The target is a BrnT family toxin: MFFEWDEGKNQSNIRKHGIDFADVPDMFNHPMLIRRDEDVECAEERWVSLGWLKALIGVVVYTERRGEVIRIISARKATKREARYYDQIIEN

The starting binder is a nanobody, numbered sequentially along its chain: EVQLVESGGGLVKPGGSLRLSCAASGFAVSSYEMAWFRQAPGKEREFVSAIGFFDITEYADSVKGRFTISRDNAKNSLYLQMNSLRAEDTAVYYCAAASPMTDDPDDPANYDYWGQGTLVTVSS

Structure prediction before any mutation:
Amino acid sequence: MFFEWDEGKNQSNIRKHGIDFADVPDMFNHPMLIRRDEDVECAEERWVSLGWLKALIGVVVYTERRGEVIRIISARKATKREARYYDQIIEN
Amino acid sequence: EVQLVESGGGLVKPGGSLRLSCAASGFAVSSYEMAWFRQAPGKEREFVSAIGFFDITEYADSVKGRFTISRDNAKNSLYLQMNSLRAEDTAVYYCAAASPMTDDPDDPANYDYWGQGTLVTVSS
Repeated sequence: MFFEWDEGKNQSNIRKHGIDFADVPDMFNHPMLIRRDEDVECAEERWVSLGWLKALIGVVVYTERRGEVIRIISARKATKREARYYDQIIEN
Repeated sequence: EVQLVESGGGLVKPGGSLRLSCAASGFAVSSYEMAWFRQAPGKEREFVSAIGFFDITEYADSVKGRFTISRDNAKNSLYLQMNSLRAEDTAVYYCAAASPMTDDPDDPANYDYWGQGTLVTVSS
């Protein structure tokens, strides 16, 4: 599994959310809740994962590209509601 | 361009039901944090309900058990089913949307897009 991103978008994400896309790959080594983003105006299917992002629960938007390549689009801290939901589902 | 258009408001007797709709354009409702707020005459806008990306719902205590938020991705619409309506539910109801980067769904300052509102009147 390989990871890629636009570094300009990464710098914007760091400024907005304090999260570096370089920390995202580790999330894929832990349980995730995954849902398809059904934005009909996107050329590619987008996916959203709720999972461990280093020391916190985070939400990562990504696409899958040719062969197991993950393109990271955005990453943010989960809300308290989202973090509680993750704990409920993963503990069960 | 992003637009939100509410409909379904009207006059209803106490104990009755209404279903509000919010048609979205310019974005997919499944990709945003969506919420309902309401504002009664002379009062501040207050949180009613929200639904997040993972279909995580939240309700104000005053509407819990009576109102149900939902969305239909195929119709690109948000709904609020309102049952057991009371006089204090009388207000203009607003649909709101925030990008998935919003932290607190019950704070109106976190919402980027708003509809024009639909009036709900609960009266004998």

All structures and outcomes here are computed predictions, and none has been tested by experiment.

## Mutant 1: position 58

Aspartate in place of the binder's Glu58 is predicted to be harmless, with no clear benefit. The change shortens a CDR2 side chain and keeps its negative charge. Neither version can be placed reliably on the target, so there are no contacts to compare, and the starting design remains the current lead.

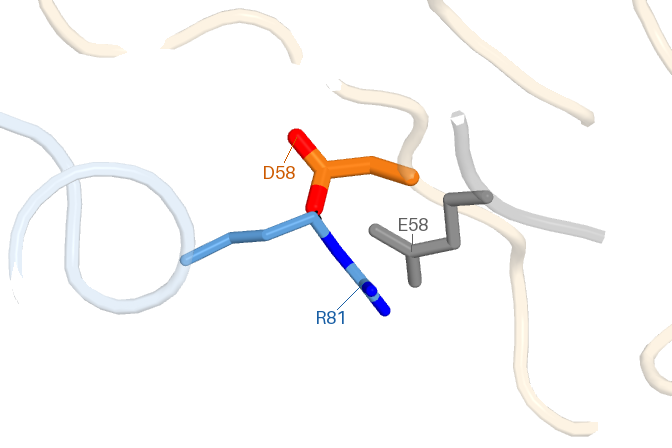
Aspartate in place of Glu58 is shown with target Arg81, with the old side chain in gray, the new one in orange and the target in blue. The close-ups each come from a single predicted structure, whose polar contacts are dashed; the text counts only contacts that most of the models share.

## Mutant 2: position 30

With glutamine in place of Ser30 in CDR1, predicted affinity is about the same. Glutamine offers a longer reach for hydrogen bonding, but the binding mode is as uncertain as before. The change is not kept.

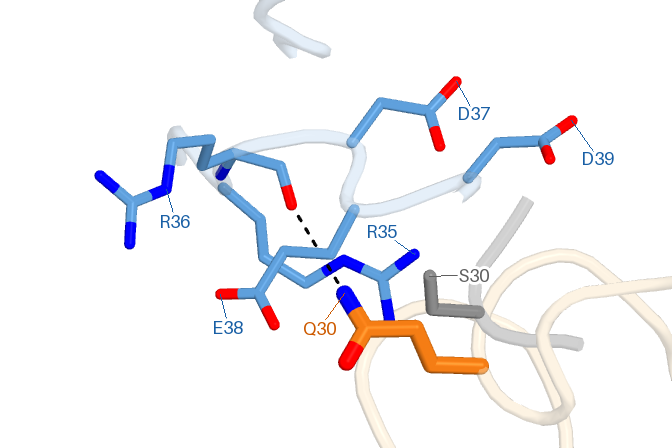
Glutamine in place of Ser30, with the target stretch from Arg35 to Asp39.

## Mutant 3: position 103

Glutamate in place of Asp103 in CDR3 is predicted to boost binding. The binder now takes a defined position, in which Glu103 hydrogen-bonds to target His17 and rests against target Arg76. Since the charge is unchanged, the likely advantage is reach: one more methylene may bring the carboxylate within range of the histidine. This mutant becomes the current lead.

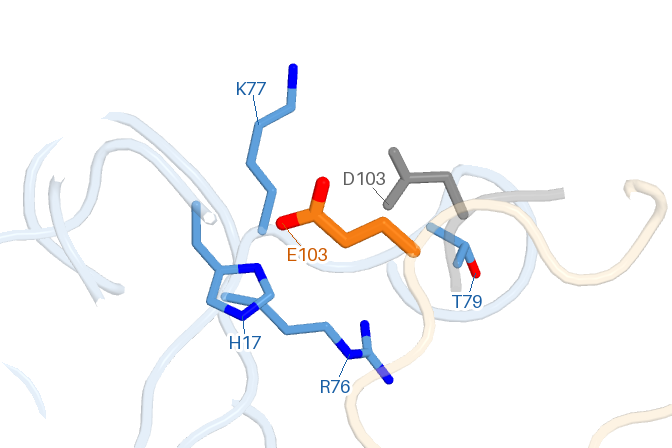
Glutamate in place of Asp103, among target His17, Arg76, Lys77 and Thr79.

## Mutant 4: position 101

Serine in place of Met101 in CDR3 is inferior by the score. Methionine lies across the target's strand residues Val61, Ser74, Ala75 and Arg76, and its backbone hydrogen-bonds to that arginine. Serine only grazes Arg76. The binder also loses the hydrogen bonds from Ala28 and Ser31 to target Asp39 and from Glu103 to target His17. A long nonpolar side chain here appears to steady contacts well beyond its own, and Met101 stays.

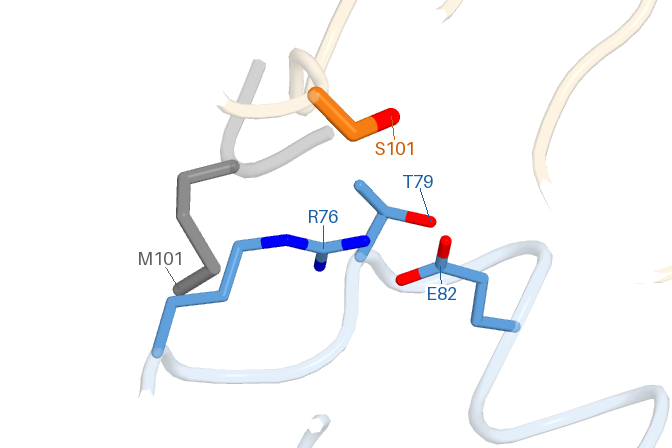
Serine in place of Met101 near target Arg76, Thr79 and Glu82, with the old binder laid onto the new pose.

## Mutant 5: positions 30, 58 and 102

This mutant combines lysine in place of Ser30, glutamine in place of Glu58 and tyrosine in place of Thr102, and its predicted affinity is far lower. In the current lead, Glu58 lies against target Arg81, while Ser30 brushes target Glu38 and Thr102 brushes target Arg76 and Thr79. The mutant has no dependable placement. A more positive binder may suit this arginine-rich surface poorly, or the tyrosine may be too bulky, but the three effects cannot be separated. None of the changes is kept.

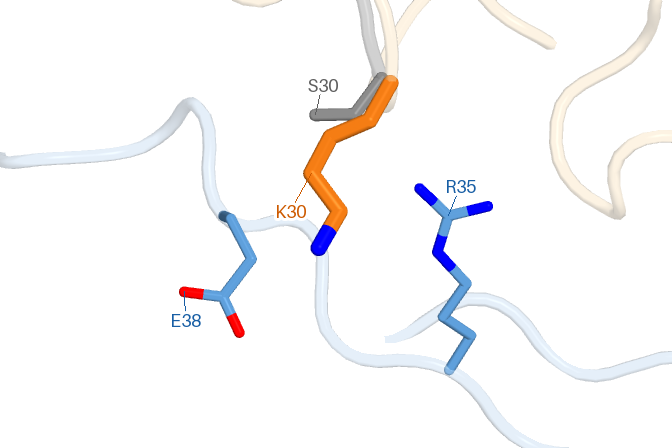
Lysine in place of Ser30, with target Arg35 and Glu38.

## Mutant 6: position 27

Valine in place of Phe27 in CDR1 comes out about level by the score. The phenylalanine makes only marginal contact with target Asp39, and valine makes no consistent contact at all. The backbone hydrogen bond from binder Ala28 to Asp39 also disappears, which suggests that neither contact contributes much. The current lead is unchanged.

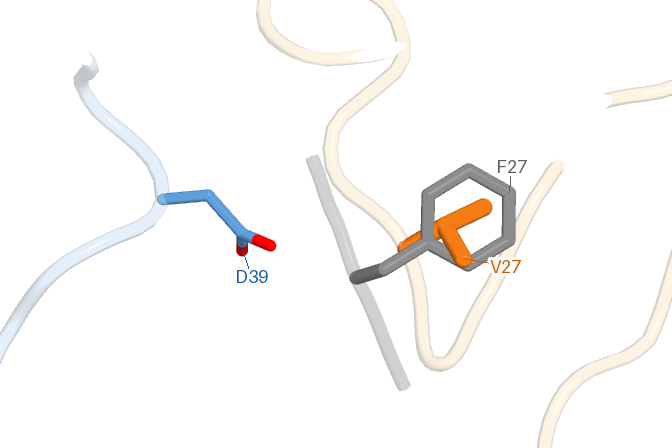
Valine in place of Phe27, with target Asp39.

## Mutant 7: positions 31, 54 and 105

Glycine in place of Ser31, asparagine in place of Phe54 and asparagine in place of Pro105 are together predicted to be very harmful. Before the changes, Ser31 hydrogen-bonds to target Asp37 and the backbone of Asp39, Phe54 covers target Leu33, Arg35, Val48, Ser49 and Leu50, and Pro105 leans on target Arg81. Afterward, no clear binding mode remains. Putting a small polar amide over a largely hydrophobic patch is a plausible cause, though the loss of the serine hydroxyl or of proline's rigidity could matter too. All three changes are dropped.

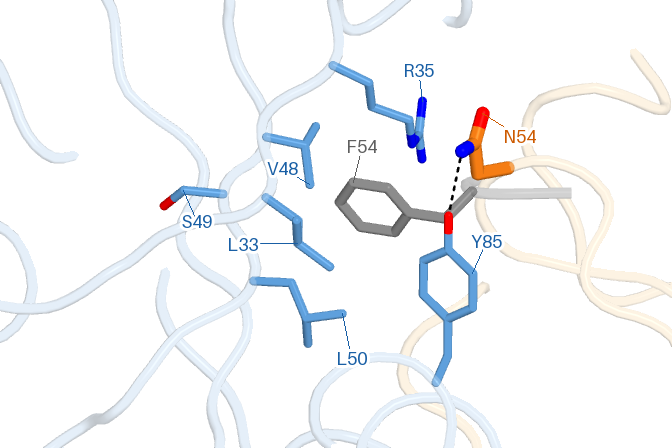
Asparagine in place of Phe54, with target Leu33, Arg35, Val48, Ser49, Leu50 and Tyr85.

## Mutant 8: positions 27, 32 and 105

The combination of isoleucine in place of Phe27, leucine in place of Tyr32 and alanine in place of Pro105 is predicted to diminish binding sharply. The two CDR1 aromatics only skim target Asp39, and the proline sits against target Arg81, yet without them the binder's position becomes uncertain. Such light contacts do not explain so large a loss. Loop shape may be involved, and mutant 7 also replaces Pro105, but neither mutant isolates it. The current lead stands.

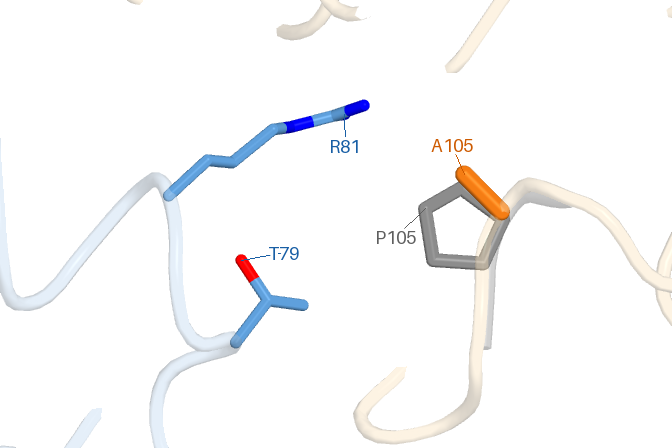
Alanine in place of Pro105 near target Thr79 and Arg81, with the mutant laid onto the earlier design's pose.

## Mutant 9: position 53

Leucine in place of Phe53 in CDR2 is superior by the score. Phenylalanine contacts target Arg35, Asp37 and Val48, with a backbone hydrogen bond to Arg35, whereas leucine settles against target Val48 and Val59. The backbone of binder Ser30 now bonds to Arg35, and binder Met101 also reaches Val59. The smaller, branched side chain probably fits the two valines better and lets neighboring loops sit closer. Leu53 joins Glu103 in the current lead.

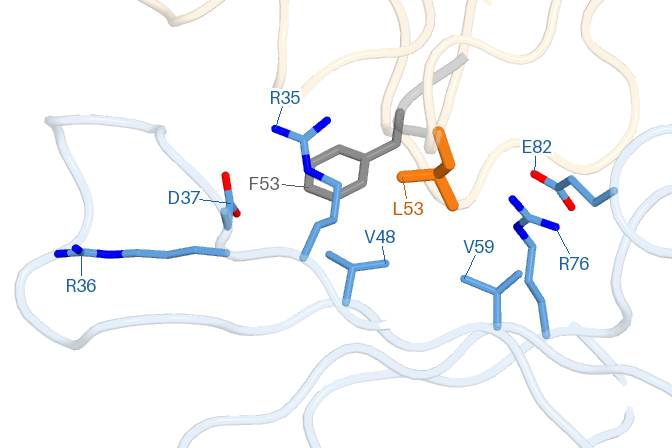
Leucine in place of Phe53, with target residues including Arg35, Asp37, Val48 and Val59.

## Mutant 10: position 33

Phenylalanine in place of Glu33 in CDR1 leaves predicted affinity essentially where it is. A salt bridge with target Arg81 gives way to glancing contacts with target Arg76 and Glu82. The backbone of binder Thr57 gains a hydrogen bond to Arg81, while those from binder Ser30 to target Glu38 and from the binder's Met101 backbone to Arg76 are lost. Either the salt bridge is worth little or the gains offset the losses. The current lead keeps Glu33.

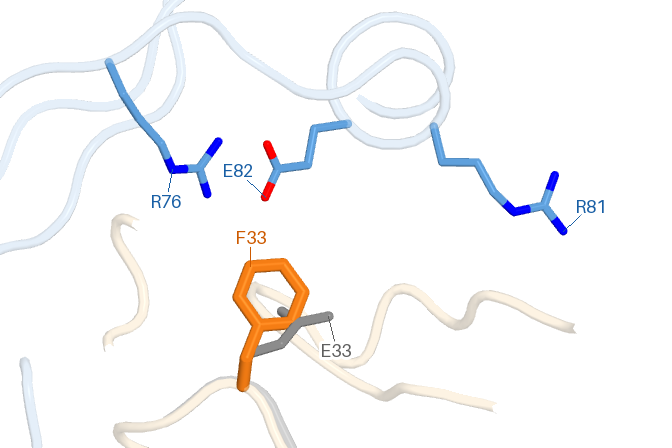
Phenylalanine in place of Glu33, with target Arg76, Arg81 and Glu82.

## Mutant 11: position 56

Methionine in place of Ile56 in CDR2 is predicted to be harmful. Both side chains lie against Arg81, Glu82 and Tyr85 on a target helix, so the local contacts do not account for the difference. Farther away, binder Met101 loses contact with target Val59 and Val61. The longer, more flexible residue may shift how the binder sits, and isoleucine is retained.

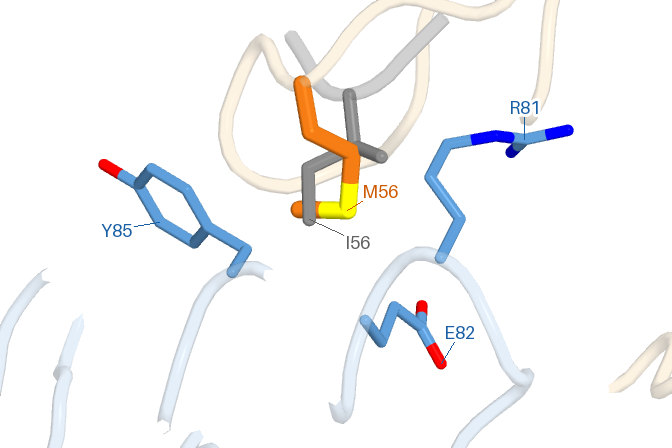
Methionine in place of Ile56, with target Arg81, Glu82 and Tyr85.

## Mutant 12: position 52

With tyrosine in place of Gly52 in CDR2, the design is far inferior by the score. Glycine is just within reach of target Arg81, and the tyrosine mutant cannot be positioned with confidence. There may be no room for a ring, or the loop carrying binder Leu53 and Phe54 may need glycine's backbone freedom. Gly52 stays.

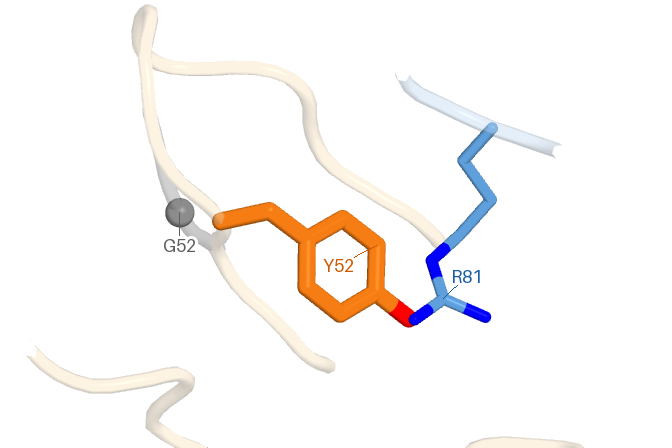
Tyrosine in place of Gly52, with target Arg81.

## Mutant 13: position 50

Glutamine in place of the binder's Ala50 lowers predicted affinity. This CDR2 alanine scarcely meets target Arg81, and glutamine finds no lasting partner on the target, but contacts shift elsewhere. Binder Glu33 gains a salt bridge with target Arg76 while coming close to the like-charged Glu82, and the binder's Leu53 backbone bonds to target Arg35. Meanwhile, binder Ser30 and Ser31 lose hydrogen bonds to the target loop at Glu38 and Asp39. The added bulk seems to disturb CDR1 indirectly, and the change is dropped.

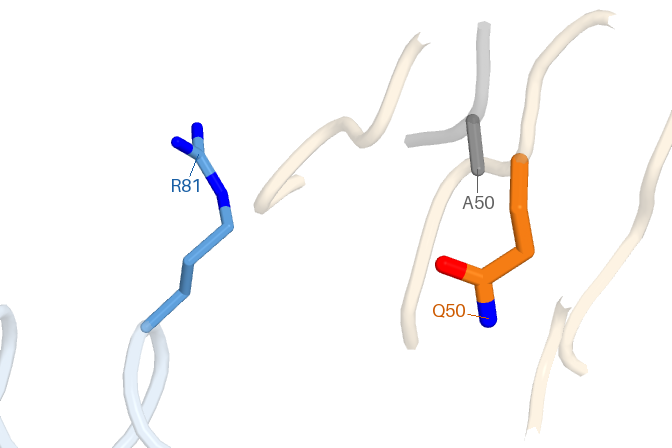
Glutamine in place of Ala50, with target Arg81.

## Mutant 14: positions 33, 58 and 100

Phenylalanine in place of Glu33, aspartate in place of Glu58 and leucine in place of Pro100 are together predicted to be very helpful. The salt bridge with target Arg81 passes from binder position 33 to Asp58, and Phe33 lightly touches target Arg76 and Glu82. In CDR3, Leu100 keeps the backbone hydrogen bond that proline makes to Arg76, and Pro105 gains contact with target Thr79. The gain comes even though binder Lys64 approaches the like-charged Arg81, and binder Met101 loses both its contact with target Val59 and its backbone bond to Arg76.

Phe33 and Asp58 each make little difference alone, although Asp58 is tested in a design with no defined binding mode. Leu100 may let CDR3 adopt a better shape, or the changes may depend on one another, so no single one can take the credit. All three enter the current lead.

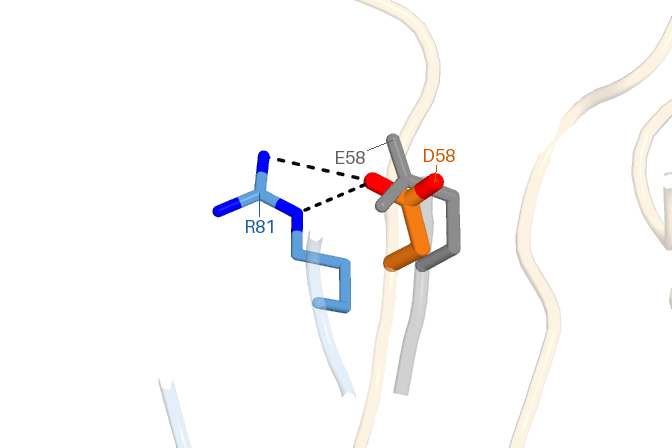
Aspartate in place of Glu58 within the triple mutant, with target Arg81.

## Mutant 15: position 58

Leucine in place of Asp58 is predicted to be harmless. It gives up the salt bridge and keeps only faint contact with target Arg81. Binder Met101 regains target Val59, while binder Pro105 leaves target Thr79. The salt bridge therefore looks dispensable and is unlikely to explain the previous gain by itself. With no advantage to leucine, Asp58 remains.

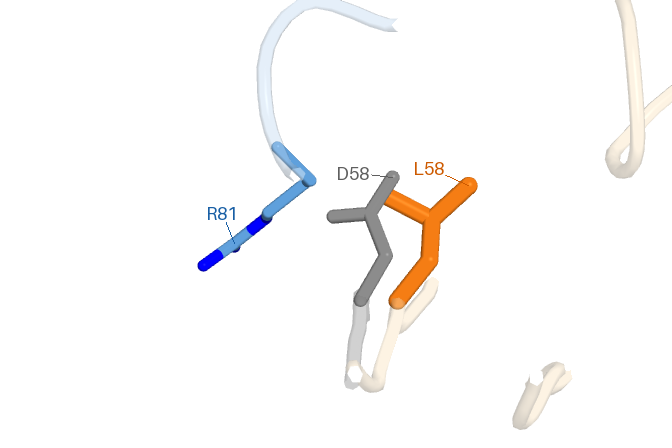
Leucine in place of Asp58, with target Arg81.

## Mutant 16: position 56

Tryptophan in place of Ile56 is predicted to diminish binding greatly. Isoleucine fits against target Arg81, Glu82 and Tyr85, whereas the tryptophan mutant has no trustworthy pose. Taken with the methionine result, this suggests that the space beside the helix suits a compact, branched side chain and accommodates longer or larger ones poorly. The current lead keeps Ile56.

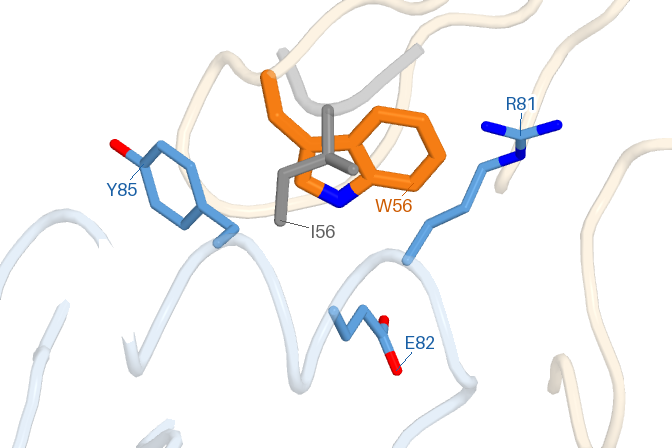
Tryptophan in place of Ile56, with target Arg81, Glu82 and Tyr85.

## Mutant 17: position 58

Asparagine in place of Asp58 is neither clearly superior nor inferior by the score. The neutral amide still lies against target Arg81 and makes a hydrogen bond instead of the salt bridge. As with leucine, the implication is that this position does not need a negative charge. The change is not carried forward.

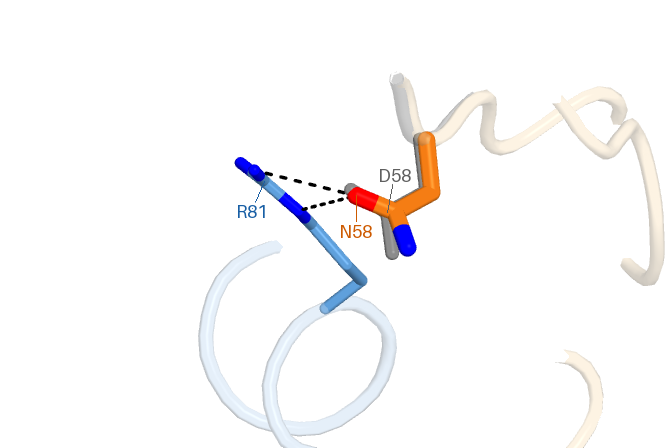
Asparagine in place of Asp58, with target Arg81.

## Mutant 18: position 30

With threonine in place of Ser30, predicted affinity holds steady. Both residues hydrogen-bond to target Glu38 and, through their backbone, to target Arg35. Threonine preserves the hydroxyl, and its extra methyl group appears to be tolerated without adding anything. Ser30 stays.

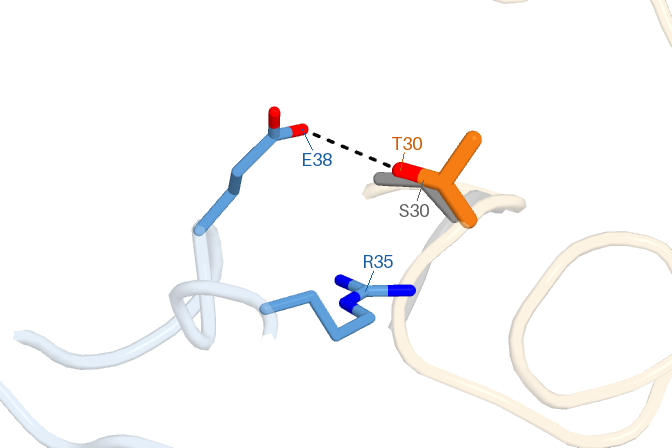
Threonine in place of Ser30, with target Arg35 and Glu38.

## What the predictions favor

The best design overall is mutant 14, whose predicted affinity is far higher than that of the starting nanobody and whose interface is modelled with confidence. It differs from the start by Phe33, Leu53, Asp58, Leu100 and Glu103.

Its sequence is: EVQLVESGGGLVKPGGSLRLSCAASGFAVSSYFMAWFRQAPGKEREFVSAIGLFDITDYADSVKGRFTISRDNAKNSLYLQMNSLRAEDTAVYYCAAASLMTEDPDDPANYDYWGQGTLVTVSS

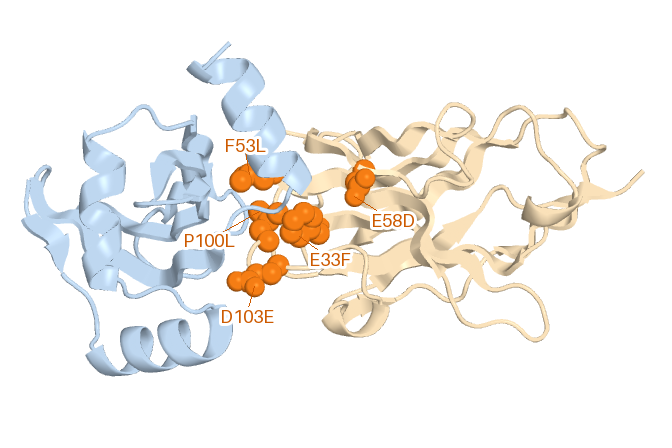
The whole final complex, with the target in pale blue, the binder in pale orange and the side chains that differ from the start as orange spheres.

The predictions favor well-fitted hydrophobic side chains at the center of the interface. On the target's strands, binder Leu53 meets Arg35, Val48 and Val59, where it does better than phenylalanine, and binder Met101 spans Val61 and Ser74 to Arg76. Binder Phe54 covers target Leu33, Ile34, Arg35, Leu50 and Tyr85, although its contribution is never tested alone. Against the target helix bearing Arg81, Glu82 and Tyr85, the compact binder residue Ile56 is preferred.

Around this center, the predictions favor polar groups with suitable reach. Glutamate does better than aspartate at binder position 103, beside target His17 and Arg76. Small hydroxyl-bearing residues at binder positions 30 and 31 engage target Arg35 and Asp37 to Asp39, and the backbone of binder Leu100 holds target Arg76. Phe33 and Leu100 are best kept together, since their effects are unresolved. Binder position 58 accepts aspartate, asparagine or leucine, and position 27 tolerates valine in an earlier lead.

The changes to avoid in the binder are added bulk at Ala50 or Gly52, a longer or larger side chain at Ile56, and a small polar one at Met101. Ser31, Tyr32, Phe54, Thr102 and Pro105 also call for caution, since each is replaced only within a combination predicted to be very harmful.